Antibody variants against small ribosomal subunit protein bS6

A loop tyrosine, with arginines and a lysine close by and a partly hydrophobic sheet alongside, distinguishes this site on small ribosomal subunit protein bS6 from Chloroflexota. The binder is an antibody Fv. Every structure and binding outcome here is computed, and none has been checked by experiment.

Target sequence: MRSYELVFILQPELDDTAVEGLVEKVKGWITEAGGTVSKIDRWGKRRLAYPINKRREGQYILFDMNMPPAFSNELERNLRFQEQVMRFLIVNRD

Starting design: VH: QVQLVQSGAEVKKPGASVKVSCKAFGYTLTSPIAHWVRQAPGQGLEWVGWIDLDDGDTNYAQKFQGRVTMTRDTSISTAYMELSRLRSDDTAVYYCARPIDDTTSRLIWGQGTMVTVSS VL: DIQMTQSPSSVSASVGDRVTIACRASESIIVLLNWYQQRPGKAPQLLIYAARKLESGVPSRFSGSGSGTDFTLTINSLQPEDFATYYCQQHVSSPLTFGGGTKLEIK

In silico complex, binder last:
Amino acid sequence: MRSYELVFILQPELDDTAVEGLVEKVKGWITEAGGTVSKIDRWGKRRLAYPINKRREGQYILFDMNMPPAFSNELERNLRFQEQVMRFLIVNRD
Amino acid sequence: QVQLVQSGAEVKKPGASVKVSCKAFGYTLTSPIAHWVRQAPGQGLEWVGWIDLDDGDTNYAQKFQGRVTMTRDTSISTAYMELSRLRSDDTAVYYCARPIDDTTSRLIWGQGTMVTVSS
Amino acid sequence: DIQMTQSPSSVSASVGDRVTIACRASESIIVLLNWYQQRPGKAPQLLIYAARKLESGVPSRFSGSGSGTDFTLTINSLQPEDFATYYCQQHVSSPLTFGGGTKLEIK
């Protein structure tokens, strides 16, 4: 198990229900791999530094988490296939 | 390898305009964004604005609103920045900087264009 | 606008020294922080992105740390080519903003 931070940016058009559904889906992938999500920060809709996929805004979600390092590539693949996720970063804390 | 090449140095009088170009060579970048950042002699980096090279959308720093115009010519992979009503405190090196992709926000930089404004 | 404050504005050090440069954001930027090195007469070059990830080709003596509002760049065992100006930059929101820079000078 290693500690990570995950930042992912969701489409600004998603309502609160869709956002929470996606947050729970991503959390579920991590817990099914044997990891834990210790903190979830929801920043809400924010203006981006520059457009991503022609959108000037996005909804930021931050996870503090632990997971097996071997799962990180699968997590990235899963996030890349999510249409509502415009950007993500997984950063090792240690 | 992608390389950003900018137009040559310019010397201008107060009140004139300058237009700086930035052409991408090599692999096409996946992000359509081009930033302009300037640096006065001995000073730090100051963001001027961005242009989206696909549709021409722009966003300018408030300080430059009304004096800066960013344009592009996609047929030659070139971004432009024009600054009008030049003052002596516009003397700076002007850089273009572009994200490699939309995921990491890593910027590659042009070599810079020195613009000197003097009477 | 998100203000980025660097300290110190300059530092004198010798080859072999360990140097730490601080960057503070006026509000949380999570880990969306880049560090650049600018040698005299040259364009800035990316050293570190996502606060802690080394860009390809950057020596391992460079490291970044921090999250939220407080960040540091550390250079272990300073080399002659490391005497340059260092900038932090946030990319959370528009406008892009840079720290004021830290000039690293040879003692």

Numbering runs sequentially along each chain and follows no antibody scheme. Binder residues are marked heavy or light, and all others belong to the target. The starting design is the initial running best, and swaps carry forward only where stated.

Round 1 combines light p.Arg52Asn, p.His91Trp and p.Ser93Pro. Light Arg52 pairs with target Glu5, rests on Val91 and bonds to the Asn92 backbone; light His91 grazes Ala49 and Arg87, and light Ser93 skirts Arg46 through Ala49. Predicted binding is far weaker. The tryptophan lies against Arg87 and Leu89, but the salt bridges to Glu5 and Arg46 disappear. Added bulk and rigidity may disturb CDR-L3, although no swap is isolated.

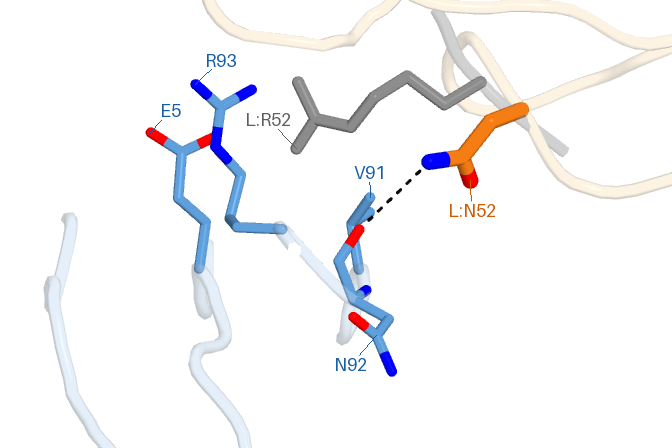
Light p.Arg52Asn, with the old side chain in gray and the new in orange, beside target Glu5, Val91 and Asn92 in blue. Throughout, dashed lines are the polar contacts of just the one model drawn; the discussion ignores those that don't recur across predictions.

Round 2 makes light p.Ala50Phe, where alanine only brushes target Leu89 and Val91. The variant underperforms in silico. The ring packs against both residues, so the contacts leave the decline unexplained.

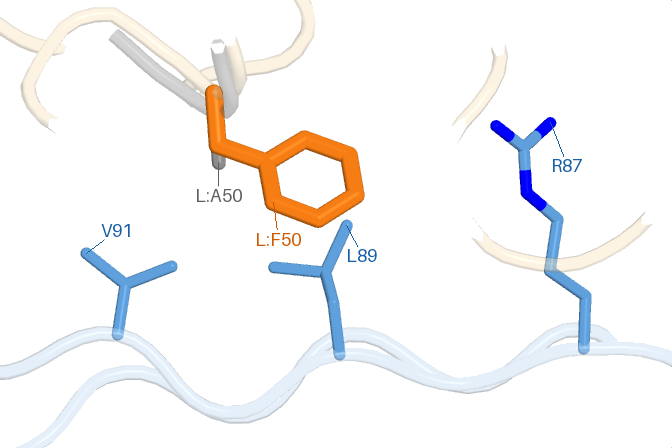
Light p.Ala50Phe with target Arg87, Leu89 and Val91.

Round 3 pairs heavy p.Asn59Trp and p.Asp101Val. The asparagine has marginal contact with target Arg47 and Arg56, as the aspartate does with Tyr50. The pair is predicted to be neutral. The tryptophan leans on Arg47 and the valine finds no lasting partner. CDR-L3 gains hydrogen bonds while heavy Trp50 leaves Arg56, so gains and losses may cancel.

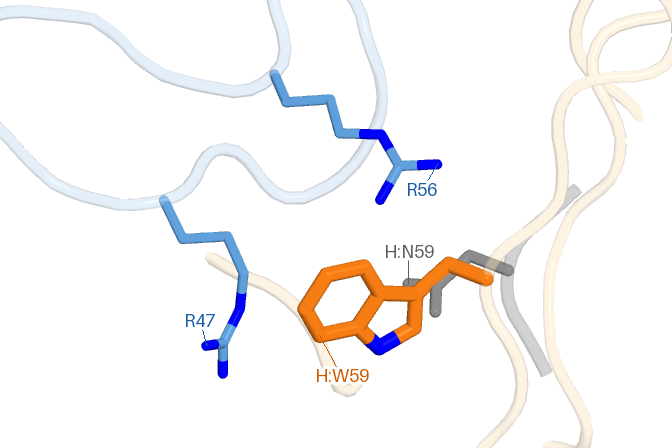
Heavy p.Asn59Trp with target Arg47 and Arg56.

Round 4 tests light p.Arg52Ser, replacing the arginine that engages target Glu5, Val91 and Asn92. Predicted binding is essentially unchanged. Serine hardly reaches Val91, which suggests that the Glu5 salt bridge contributes little, as is common for charge pairs that compete with water.

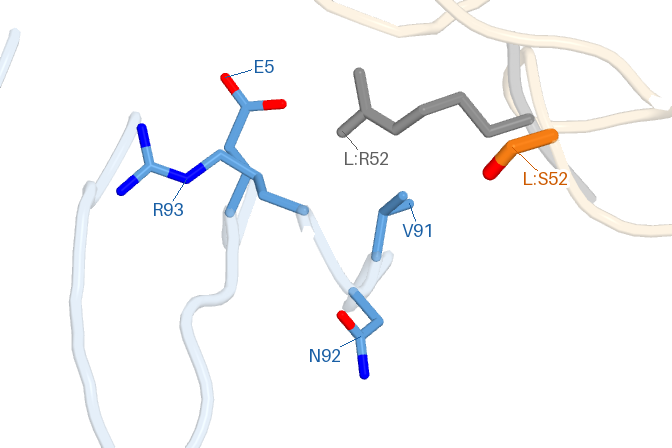
Light p.Arg52Ser with target Glu5, Val91 and Asn92.

Round 5 introduces heavy p.Asn59Glu, at the fringe of target Arg47 and Arg56, and light p.Ser94Asp, where serine sits against Ala49. The variant performs about as well as the running best in silico. Both acids form salt bridges with Arg47, and the glutamate also pairs with Arg56, while heavy Trp50 loses its bond to the Ala49 backbone. That loss and the cost of desolvating charges may offset the gains.

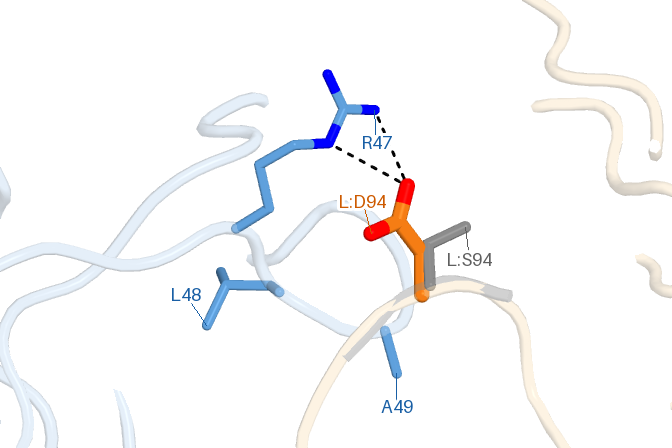
Light p.Ser94Asp with target Arg47, Leu48 and Ala49.

Round 6 combines heavy p.Asp57Thr, heavy p.Ser105Val and light p.Arg52Gln. The aspartate pairs with target Arg56, the serine hydrogen-bonds to Tyr50 and Arg87, and the arginine meets Glu5, Val91 and Asn92. Together they are predicted to be neutral. The salt bridges and the serine's bonds go, but valine packs against Arg87 and glutamine keeps Val91 and Asn92. The lost polar contacts appear replaceable.

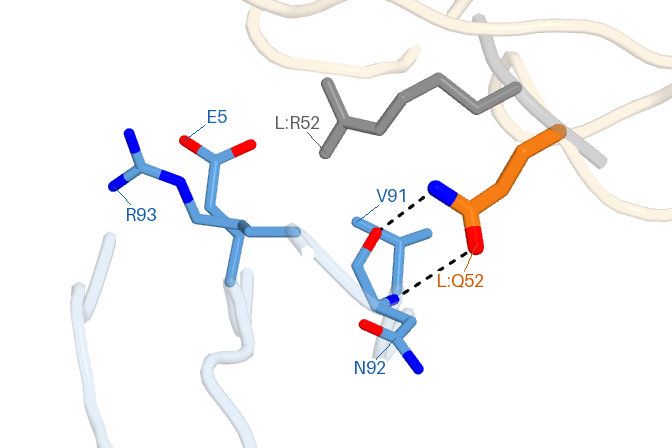
Light p.Arg52Gln with target Glu5, Val91 and Asn92.

Round 7 makes heavy p.Trp50Ile and light p.Ser28Trp. Heavy Trp50 spans target Tyr50, Pro51 and Arg56 and bonds to the Ala49 backbone, while the serine touches Trp43. The result is a much poorer predicted binder. Isoleucine retains only Tyr50, neighboring polar contacts to Lys54 and Arg56 break, and the new tryptophan still meets only Trp43. Losing the broad heavy-chain indole is the likelier cause, though the swaps are not separated.

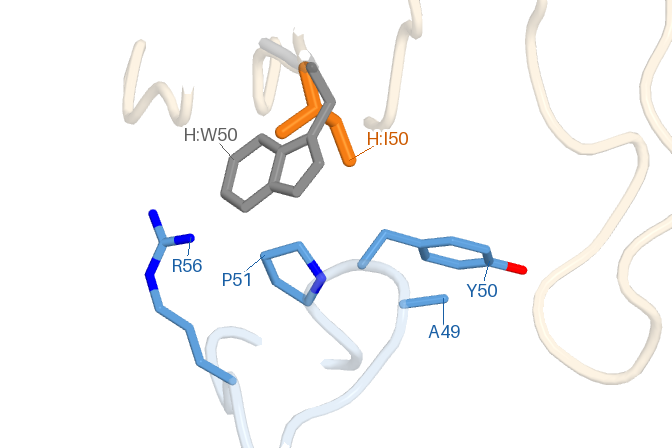
Heavy p.Trp50Ile with target Ala49, Tyr50, Pro51 and Arg56.

Round 8 pairs heavy p.Ile33Val and p.Thr103Asn. The isoleucine rests on target Tyr50 and Pro51, and the threonine skims Arg87 through Leu89. This variant outperforms the starting design in silico and becomes the running best. Valine keeps the same partners, while asparagine packs against Phe88, bonds to its backbone and uses its own backbone to bond with Arg87. An amide suits exposed strand backbone, which plausibly explains the gain, but either swap may contribute.

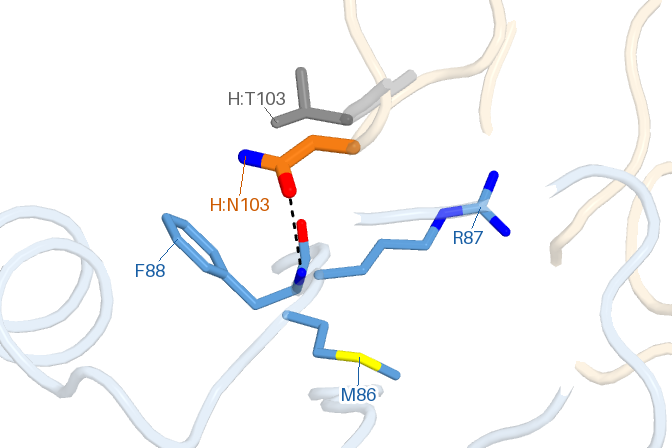
Heavy p.Thr103Asn with target Met86, Arg87 and Phe88.

Round 9 tries heavy p.Asn103Pro and light p.Lys53Arg. The asparagine holds target Arg87 and Phe88, and the lysine bonds to the Ile90 backbone and lies along Val91. Predicted binding is weaker. Both replacements make only faint contact. Proline has no hydrogen-bond donor and arginine has a different reach from lysine, so each may loosen the hold on this strand.

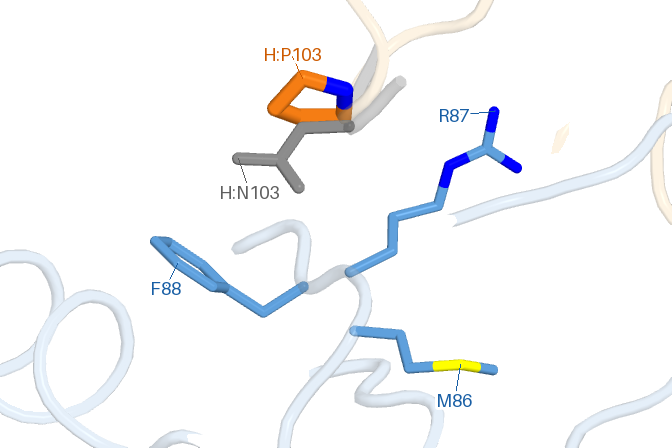
Heavy p.Asn103Pro with target Met86, Arg87 and Phe88.

Round 10 combines heavy p.Asp52Ile, heavy p.Ser105Lys and light p.Ser94Ile. The aspartate touches target Pro51 and pairs with Lys54, heavy Ser105 bonds to Tyr50, and light Ser94 meets Ala49 and the Leu48 backbone. The set is predicted to be deleterious. The isoleucines give up the Lys54 salt bridge and the Leu48 hydrogen bond, and the lysine lands near Arg87. Charge repulsion may compound those losses.

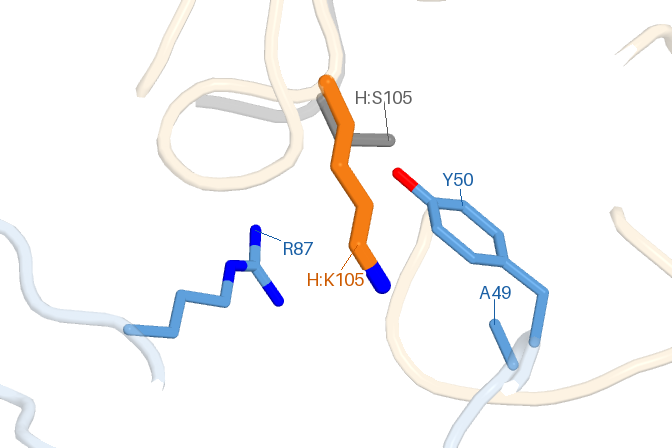
Heavy p.Ser105Lys with target Ala49, Tyr50 and Arg87.

Round 11 makes heavy p.Val33Phe, where valine contacts target Tyr50 and Pro51, and heavy p.Asn103Asp, where asparagine engages Arg87 and Phe88. The variant underperforms by a wide margin in silico. Aspartate forms a salt bridge with Arg87 but releases Phe88. Phenylalanine keeps the valine's partners, yet heavy Asp54 loses Lys54, which now pairs with heavy Asp55. Either disturbance could be responsible.

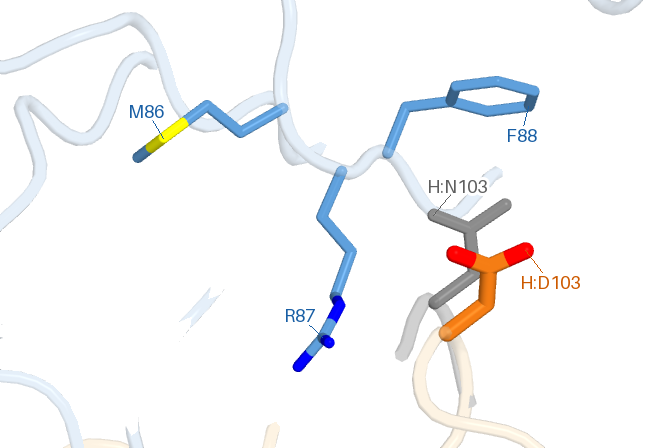
Heavy p.Asn103Asp with target Met86, Arg87 and Phe88.

Round 12 pairs heavy p.Ser105Arg with light p.Ser94Thr, replacing serines that bond to target Tyr50 and Leu48, respectively. This is a poorer predicted binder. Arginine hydrogen-bonds to Tyr50 but brings positive charge close to Arg87, and threonine loses the Leu48 backbone bond. As in round 10, repulsion is plausible but cannot be separated from the light-chain change.

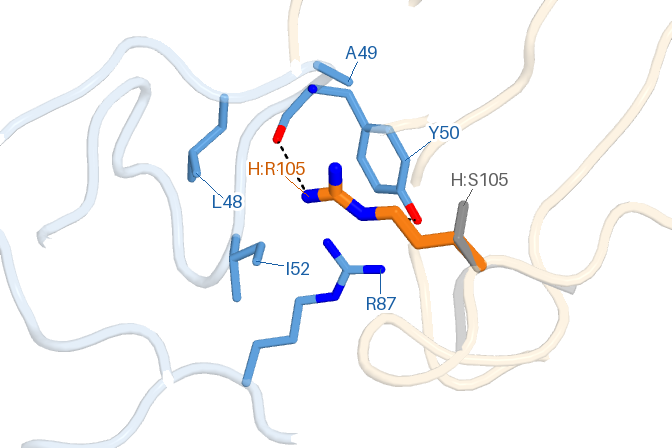
Heavy p.Ser105Arg with target Tyr50, Ile52 and Arg87.

Round 13 tests heavy p.Val33Phe alone, at the valine lying against target Tyr50 and Pro51. Predicted binding is much weaker. The ring keeps both contacts, but the rearrangement around Lys54 recurs, suggesting that its bulk displaces CDR-H2. This swap could account for round 11 by itself, leaving the effect of heavy Asp103 uncertain.

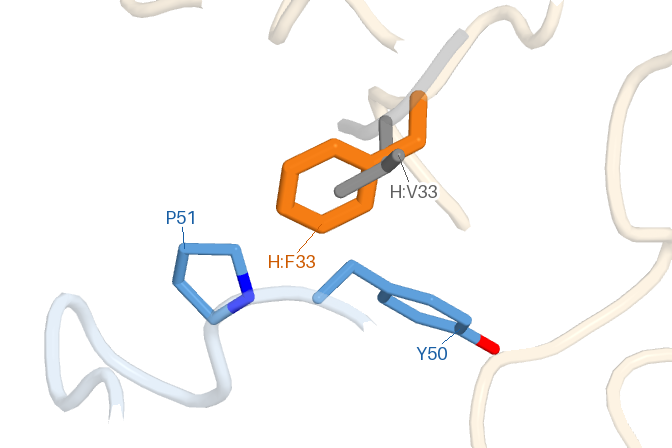
Heavy p.Val33Phe with target Tyr50 and Pro51.

Round 14 combines heavy p.Asp102Val, light p.Ile29Val and light p.Arg52Ser. The aspartate touches target Ile52 and bonds through its backbone to Arg87, the isoleucine grazes Trp43, and the arginine engages Glu5, Val91 and Asn92. The set is predicted to be beneficial, and all three swaps join the running best. Heavy Val102 keeps the old contacts, adds packing against Arg87 and bonds through its backbone to Tyr50, while the light replacements scarcely meet the target. A nonpolar side chain beside Ile52 is the likeliest source of the gain, though it is not tested alone.

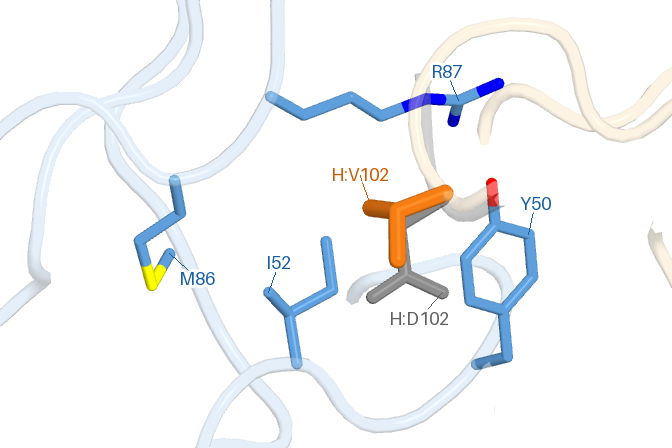
Heavy p.Asp102Val with target Tyr50, Ile52, Met86 and Arg87.

Round 15 makes heavy p.Thr58Ser, p.Asn59Met and p.Asp101Gln. The threonine's backbone bonds to target Arg56, the asparagine brushes Arg56, and the aspartate brushes Tyr50. In silico, the variant underperforms. Serine keeps the bond, methionine reaches Arg47 and glutamine has no stable contact. Heavy Asn103 loses its bonds to Arg87 and Phe88, so a shift in CDR-H3 may be the cause.

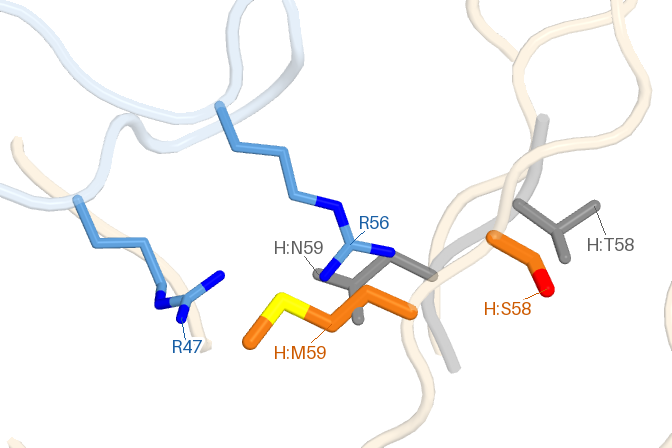
Heavy p.Asn59Met and p.Thr58Ser with target Arg47 and Arg56.

Round 16 tests heavy p.Ser105Gly, where serine now simply rests against target Tyr50. Predicted binding is stronger, and the swap is carried forward. Glycine has little contact with Tyr50 or Arg87, while light Ser94 gains a hydrogen bond to the Leu48 backbone. Extra room or backbone freedom may let the loops settle, but the direct contacts do not explain the gain.

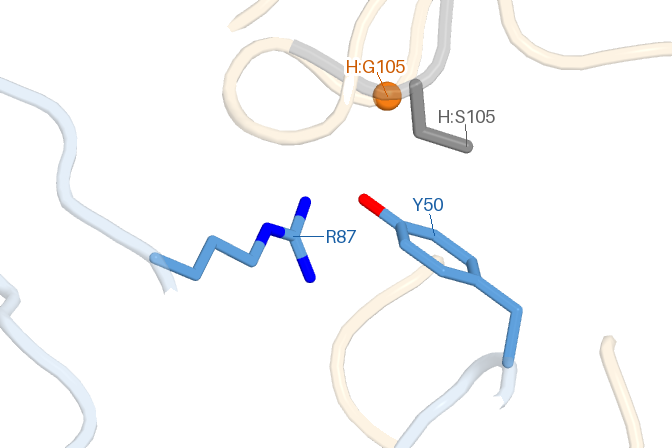
Heavy p.Ser105Gly with target Tyr50 and Arg87.

Round 17 makes light p.Ala50Arg, where alanine now packs against target Leu89. The swap is predicted to be strongly deleterious. Arginine still meets Leu89, but heavy-chain packing against Ile52, Lys54 and Phe88 is lost. Taken with round 2, this suggests that large side chains fit poorly here, and that charge against this hydrophobic patch may cost still more.

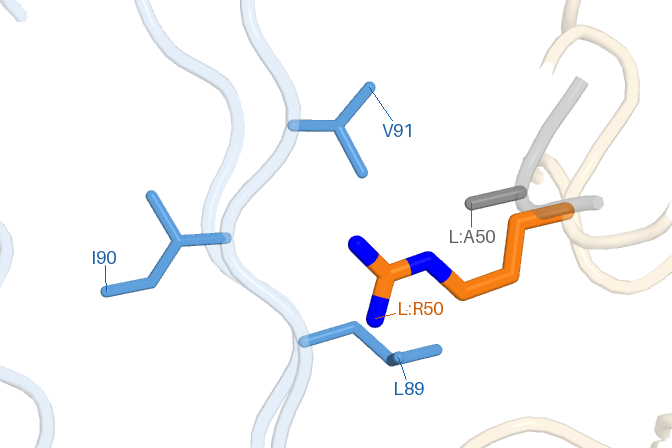
Light p.Ala50Arg with target Leu89, Ile90 and Val91.

Round 18 tries light p.Ser93Glu, replacing a serine bonded to the backbone of target Arg47. Predicted binding stays about level. Glutamate trades that bond for salt bridges with Arg46 and Arg47, apparently an even exchange.

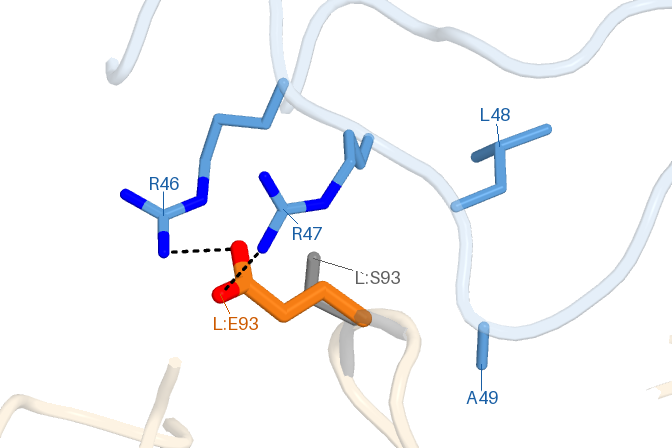
Light p.Ser93Glu with target Arg46, Arg47, Leu48 and Ala49.

The best design overall comes from round 16 and is a far better predicted binder than the start, with a confidently modelled interface. It carries heavy p.Ile33Val, p.Asp102Val, p.Thr103Asn and p.Ser105Gly, together with light p.Ile29Val and p.Arg52Ser.

Final design: VH: QVQLVQSGAEVKKPGASVKVSCKAFGYTLTSPVAHWVRQAPGQGLEWVGWIDLDDGDTNYAQKFQGRVTMTRDTSISTAYMELSRLRSDDTAVYYCARPIDVNTGRLIWGQGTMVTVSS VL: DIQMTQSPSSVSASVGDRVTIACRASESVIVLLNWYQQRPGKAPQLLIYAASKLESGVPSRFSGSGSGTDFTLTINSLQPEDFATYYCQQHVSSPLTFGGGTKLEIK

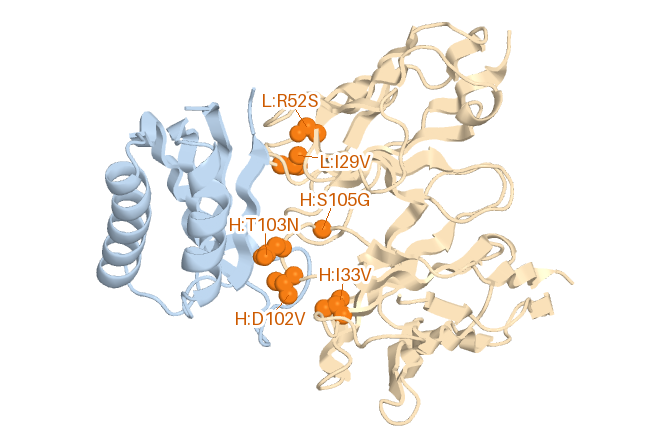
The final complex, with the target in pale blue, the binder in pale orange and side chains that differ from the start as orange spheres.

The predictions favor a close fit around target Tyr50 and Pro51, with a broad aromatic at heavy 50 and a compact aliphatic residue at heavy 33. In CDR-H3 they favor a small hydrophobe at heavy 102 against Ile52 and Arg87, an amide at heavy 103 for the Phe88 backbone, and glycine at heavy 105, the only retained swap shown to help alone. On the sheet, light 50 is best kept small. Light Ile30 covers Val7, Trp43 and Leu62, though it is never varied, and light Lys53 bonds to the Ile90 backbone.

Acids at heavy 54, heavy 57 and light 27 complement the target's basic residues, but additional salt bridges to its arginines bring no predicted gain, and the one from light 52 to Glu5 appears dispensable. The predictions argue most clearly against bulk at heavy 33 or light 50. On the less certain evidence of combined swaps, they also disfavor shrinking heavy Trp50, placing proline at heavy 103, and putting positive charge at heavy 105 beside target Arg87.